# A nanobody against a DUF4440 protein

The starting design is a nanobody that rests its CDR2 loop against a DUF4440 domain-containing protein from Actinomycetes, with CDR1, CDR3 and part of the framework also in contact. All structures and binding effects here are predicted by computer, not measured in a laboratory.

Target sequence: MTAREEVVRHHRVIERWLSGEPGQEFAEFERAHADAFTLTGPDGRTLEREQVMRQVRDLRGAAPGLRIEIRDVRVVAESGPLLVAAYQEWQEGGARRSTVVFRRAGEELRWLHLQETWLNPPA

Starting nanobody: EVQLVESGGGLVQPGGSLRLSCAASGFTLEGYIMAWFRQAPGKEREGVSGILPFLYIAYYADSVKGRFTISSDNAKNTVYLQMNSLRPEDTAVYYCARVPVDLRSYKNPDEVDYWGKGTLVTVSS

Backbone model:
């Protein structure tokens, strides 16, 4: 599993869940995240894994027609079980630059920390 | 307990810009859908834009696409509406709203569970 493959795969899962597509299981989203997962959004607030899982679960179907485009995935660093990647997330409402710390789990990459900033800040 | 307080309205010339703010209290933005509605004199309240603040996903009415931008600062529990290239037909009282269903419901005022008091925007030469 490459960093690009995991970033794209995960955003397809998020996209299907939020758009309300039949058959998308929440467990597929949840399993992607390491136990110690944290998310820091563009506003600088950090959320713990439990908060993220609870809120995303409650948002099934909340964004009908959502399309997410991933651009410019780049591996920043690798060391032992850790891989750091950067990418851009594009959607109708704006674009973000994201940095993710992955932890290797066999052939899979688990999301350990996600930091986001605006690529095009809202006014 | 839930409160939505709008600010930033005023008088502006056509082609000008304004930025509206909606300060929320009594709940955390990340768990909800937020929207801006507007009501012009003698007209029904209509949806302008909606946002899912947790994931920063935004929707716009066709009449404002490319001119208005909705955003949130989740740390300040505040939603914004940046209004550019304003036209006289944008003159209205603008309301912040909390929407308990999907983002498409930002167009239907009957789906709103909490309203702000509104802020007046006048676009006139």
């Amino acid at each position: 599993m490459t960093a690009r493959e995991e970033v794209v795969r995960h955003h397809r899962v998020i996209e299907r869940w939020l758009s309300g597509e039949p058959g998308q299981e929440f467990a597929e989203f949840e399993r992607a995240h390491a136990d110690a997962f944290t998310l820091t959004g563009p506003d600088g607030r950090t959320l713990e894994r439990e908060q993220v899982m609870r809120q995303v679960r409650d948002l099934r179907g909340a964004a009908p027609g959502l399309r997410i485009e991933i651009r410019d995935v780049r591996v920043v660093a690798e060391s032992g079980p850790l891989l750091v990647a950067a990418y851009q997330e594009w959607q109708e409402g704006g674009a973000r630059r994201s940095t993710v710390v992955f932890r290797r789990a066999g052939e899979e990459l688990r999301w350990l920390h996600l930091q986001e900033t605006w690529l095009n800040p809202p006014a | 307990e839930v409160q939505l307080v709008e600010s930033g309205g005023g008088l502006v010339q056509p082609g000008g810009s304004l930025r509206l703010s909606c300060a929320a209290s009594g709940f955390t933005l990340e768990g909800y859908i937020m929207a801006w509605f507007r009501q012009a004199p003698g007209k029904e309240r209509e949806g302008v834009s909606g946002i899912l603040p947790f994931l920063y996903i935004a929707y716009y009415a066709d009449s404002v696409k490319g001119r208005f931008t909705i955003s949130s600062d989740n740390a300040k529990n505040t939603v914004y509406l940046q209004m550019n290239s304003l036209r006289p037909e944008d003159t209205a009282v603008y309301y912040c709203a909390r929407v308990p269903v999907d983002l498409r419901s930002y167009k239907n005022p009957d789906e709103v569970d909490y309203w702000g008091k509104g802020t007046l925007v006048t676009v006139s030469s």

Residues are numbered sequentially along each chain, not by an antibody scheme. Binder F54 lies against a hydrophobic patch, CDR3 meets the target loop spanning A62 to P64, and binder E30 forms a salt bridge with target R45. Each variant is built on the current lead, initially this design, and compared with it.

## CDR2 and CDR3

What happens when Y56E, I57Q and D102I come together? In CDR2, Y56 packs against target P42 and W118 and hydrogen-bonds to D43, while I57 touches target A63 and L66. In CDR3, D102 rests on target A62 and P64.

Result: A large predicted loss. The variant cannot be placed on the target with confidence, and no single swap can be blamed.

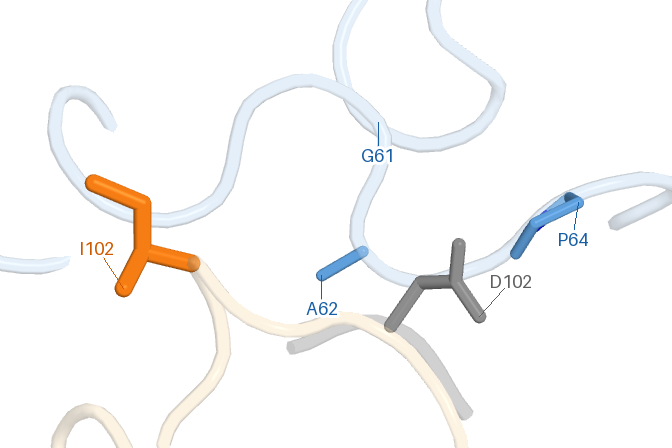
D102I near target G61, A62 and P64, with the variant laid onto the earlier pose (old side chain gray, new orange, target blue). Each close-up shows one of several predicted models, with close polar atoms joined by dashes; the text goes by what most predictions agree on, which may be fewer bonds.

What does S105D do at a CDR3 position with no steady target contact?

Result: Predicted binding holds level. The aspartate finds no partner either. Binder V101 gains contact with target D58 and L59 while some links to the target's A62 and P64 lapse, perhaps an even trade.

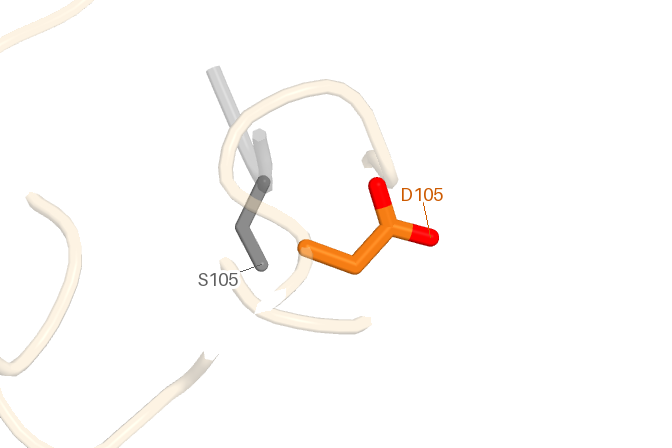
S105D, with no target residue close enough to draw.

How does Y56A fare, removing the ring that meets target P42, D43 and W118?

Result: The prediction is about the same. Alanine keeps only the W118 contact, so the ring and its hydrogen bond appear dispensable.

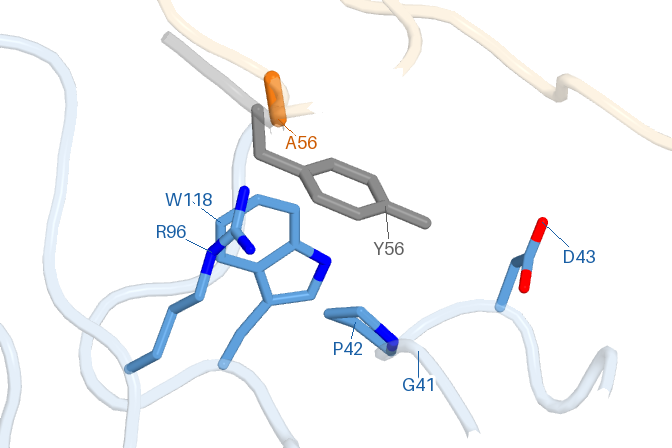
Y56A beside target P42, D43 and W118.

And F54N? This CDR2 phenylalanine packs against target L47 on a strand and V52, Q55, V56 and L59 on a helix.

Result: The swap brings a predicted loss and leaves the pose uncertain. A small polar amide is probably a poor cover for this largely hydrophobic surface.

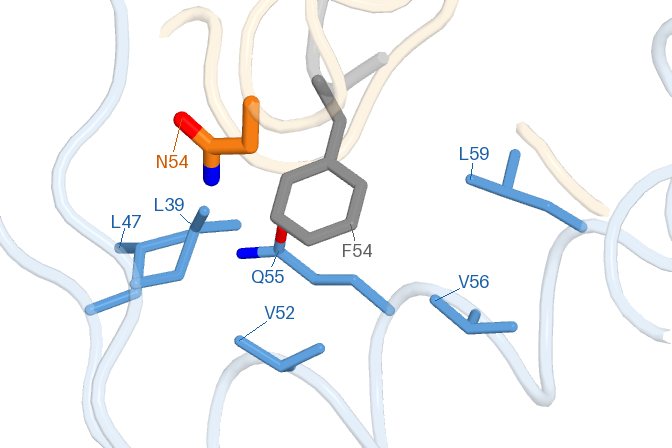
F54N among target L47, V52, Q55, V56 and L59.

What follows from D102H, replacing the aspartate that lies on target A62 and P64?

Result: No real change is predicted. Histidine only grazes target D58. Binder L103 loses its hold on target A62 and A63, but new contacts, including binder R104 with target G61, may compensate.

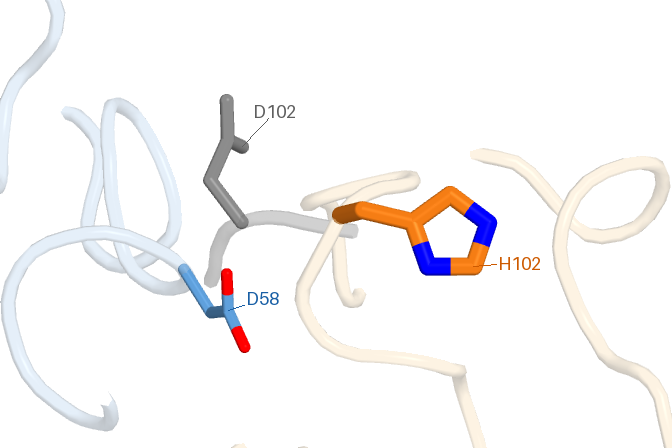
D102H near target D58, with the old binder laid onto the new pose.

What does Y56E do alone, in place of the tyrosine that touches target P42, D43 and W118?

Result: A predicted draw. Glutamate brings its charge close to the like-charged target D43, but still touches W118 and makes a backbone hydrogen bond to R96. The position seems tolerant, and this swap alone does not account for the triple variant's loss.

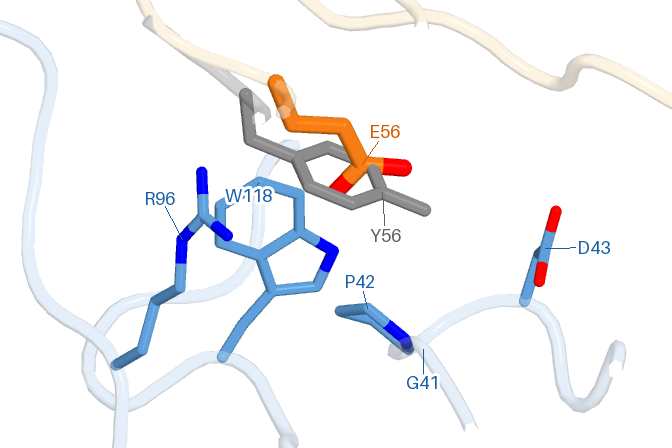
Y56E near target D43, R96 and W118.

What about V101K, where the CDR3 valine has no lasting contact with the target?

Result: A large predicted gain makes this the current lead. Lysine only brushes target A62, while binder A58 and Y60 gain backbone hydrogen bonds to target G93 and E92, respectively. The benefit may be indirect, since the lysine's own contact does not explain it.

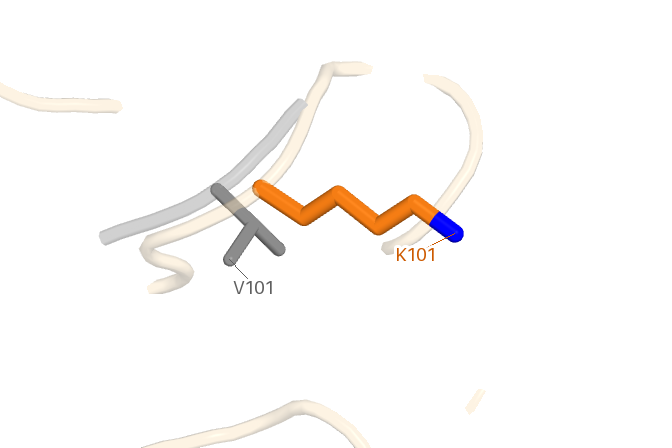
V101K, with no target residue near enough to be shown.

## CDR1 and CDR2

With K101 in place, how does G31S fare? This CDR1 glycine lies just within reach of target Q55.

Result: Predicted binding is essentially unchanged. Serine makes no steady contact, so it seems to be merely accommodated.

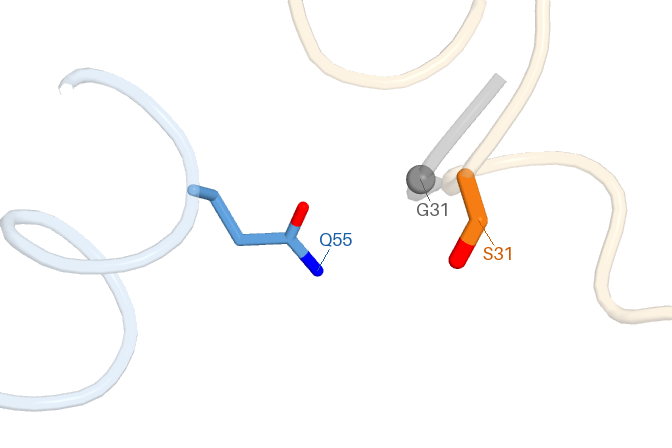
G31S near target Q55.

And G31D, at the same glycine beside target Q55?

Result: Here there is a predicted loss. Aspartate hardly touches Q55, binder F54 loses target L59, and binder E30 comes near the like-charged target D43. Since serine is tolerated, the added charge or size may be unsettling the fit.

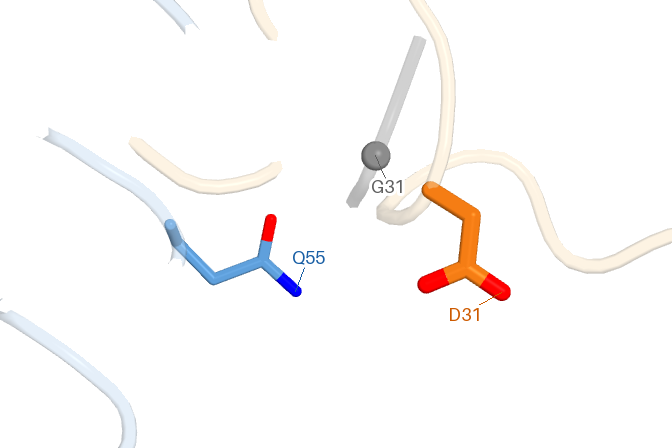
G31D near target Q55.

What does I57T change, given that this CDR2 isoleucine packs on target L66 in the current lead?

Result: The variant earns a predicted gain and becomes the current lead. Threonine hydrogen-bonds to target Q91, while binder F54 picks up target L39 and binder I33 meets target A62. It keeps isoleucine's branched shape and adds a hydroxyl, which plausibly suits the polar neighbour.

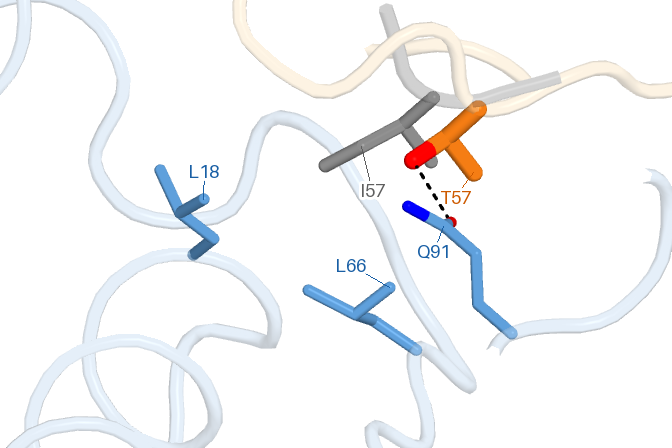
I57T among target L18, L66 and Q91.

## CDR3 and its neighbouring loops

On the lead carrying K101 and T57, what does D102T do? The aspartate still rests on target A62 and P64.

Result: A large loss is predicted, and the pose shifts. Threonine merely skims target R60, and binder F54 loses target L39 and L59. Histidine was tolerated in the starting design, so charge alone is an unlikely explanation; threonine's branching or the changed background may matter.

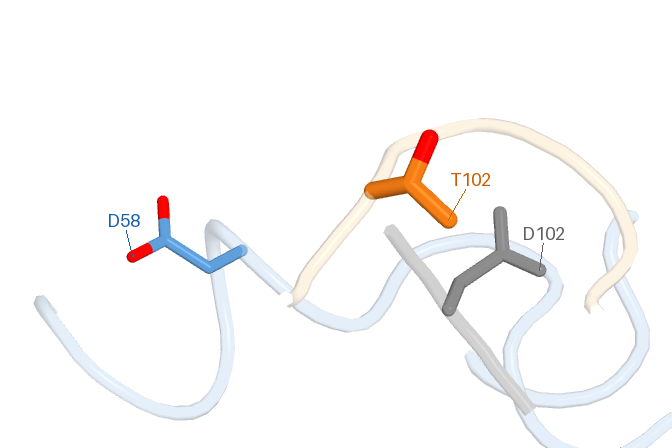
D102T near target D58, with the old binder laid onto the new pose.

How does R104I fare, replacing a CDR3 arginine that packs against target P64?

Result: It suffers a large predicted loss. Isoleucine has no steady contact, and binder F54 comes away from target L59. A short, branched side chain may be unable to reach the proline.

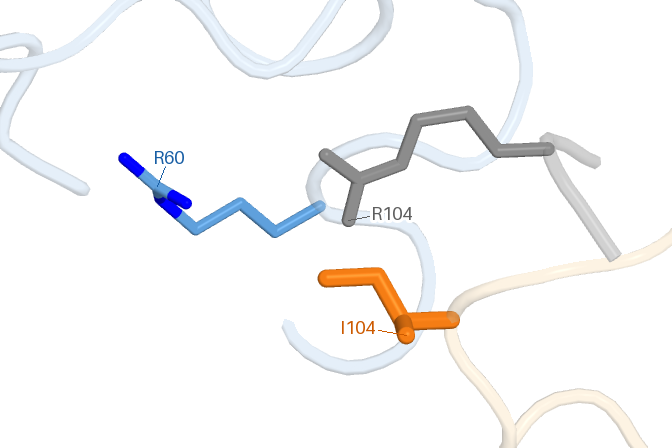
R104I near target R60, with the old binder laid onto the new pose.

What about T28A, at a CDR1 threonine that lightly touches target R45 and Q55?

Result: The outcome is a predicted loss. Alanine still grazes R45, but the hydrogen bond from binder framework residue N77 to that arginine disappears. Threonine may help keep this edge aligned.

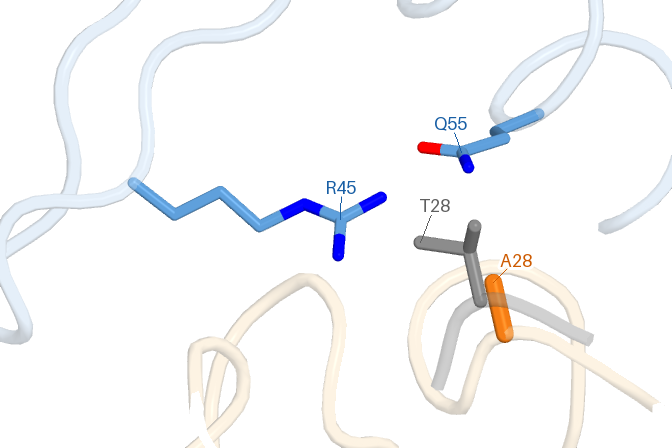
T28A near target R45 and Q55.

What happens with I33H, where the CDR1 isoleucine packs on target A62?

Result: The predicted loss is large despite new polar contacts. Histidine hydrogen-bonds to the A62 backbone, and binder K101 forms a salt bridge with target D58. However, binder E30, F54 and L55 lose their respective contacts with target L47, L39 and Q91, suggesting that the polar ring disturbs the wider fit.

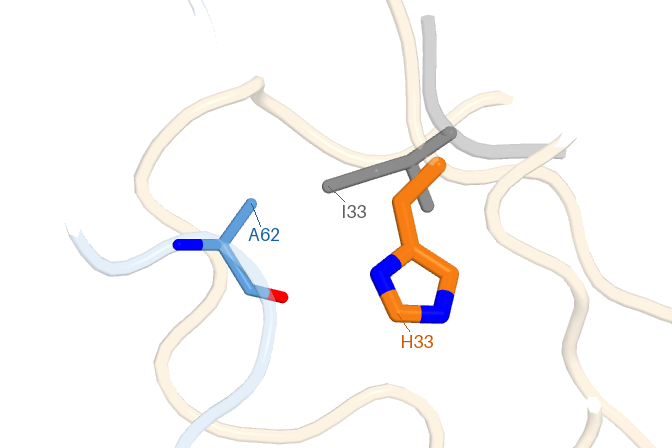
I33H beside target A62.

How do I33V, L55S and R104F fare together? Binder I33 packs on target A62, and binder R104 on target P64. In CDR2, L55 touches target L18 and hydrogen-bonds through its backbone to target Q91 and R96.

Result: Together they give a predicted gain and become the current lead. Valine only brushes A62, which binder L52 now packs against. Serine gives up L18 but keeps the backbone bonds. Phenylalanine stays on P64, as isoleucine did not, plausibly because flat rings pack well against proline. No swap can be credited individually.

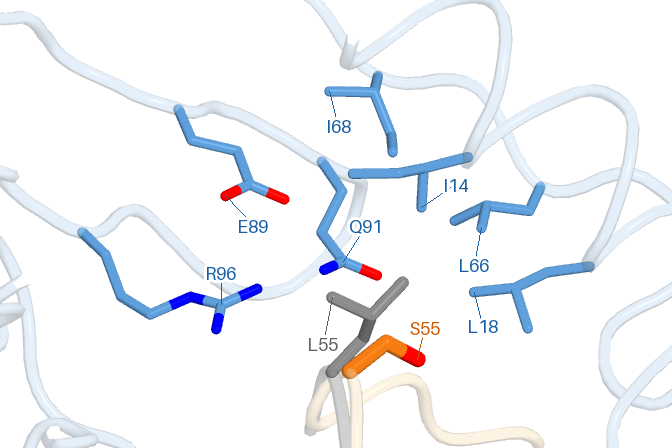
L55S among target L18, L66, Q91 and R96.

## The whole interface

This last variant is the best overall, carrying I33V, L55S, I57T, V101K and R104F. It shows a large predicted gain over the start, and its interface is modelled with confidence.

Final nanobody: EVQLVESGGGLVQPGGSLRLSCAASGFTLEGYVMAWFRQAPGKEREGVSGILPFSYTAYYADSVKGRFTISSDNAKNTVYLQMNSLRPEDTAVYYCARVPKDLFSYKNPDEVDYWGKGTLVTVSS

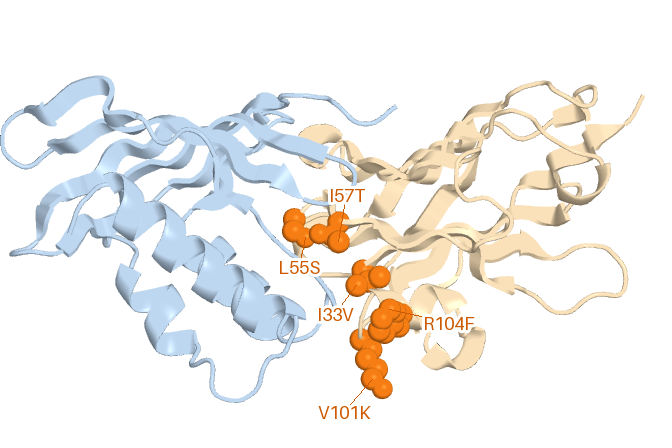
The final complex, with the target pale blue, the binder pale orange and side chains that differ from the start as orange spheres.

What does this target want from a binder? The predictions favor a large hydrophobic side chain at binder position 54, covering target V52, V56 and L59. Nearby, they favor threonine at 57 for a hydrogen bond to target Q91, and a backbone at 55 placed to bond with target Q91 and R96. Position 56 is forgiving, at least in the starting design.

Along the target loop from A62 to P64, they favor keeping binder D102 and L103, a side chain at 104 that reaches the proline, such as arginine or phenylalanine, and a modest aliphatic residue at 33. Lysine is favored at 101, although its role is unclear. At target R45, the best design retains binder T28, the E30 salt bridge and the N77 hydrogen bond.

The predictions argue against asparagine at 54, aspartate at 31, histidine at 33, alanine at 28, threonine at 102 and isoleucine at 104. A new hydrogen bond or salt bridge appears worthwhile only when the surrounding fit survives.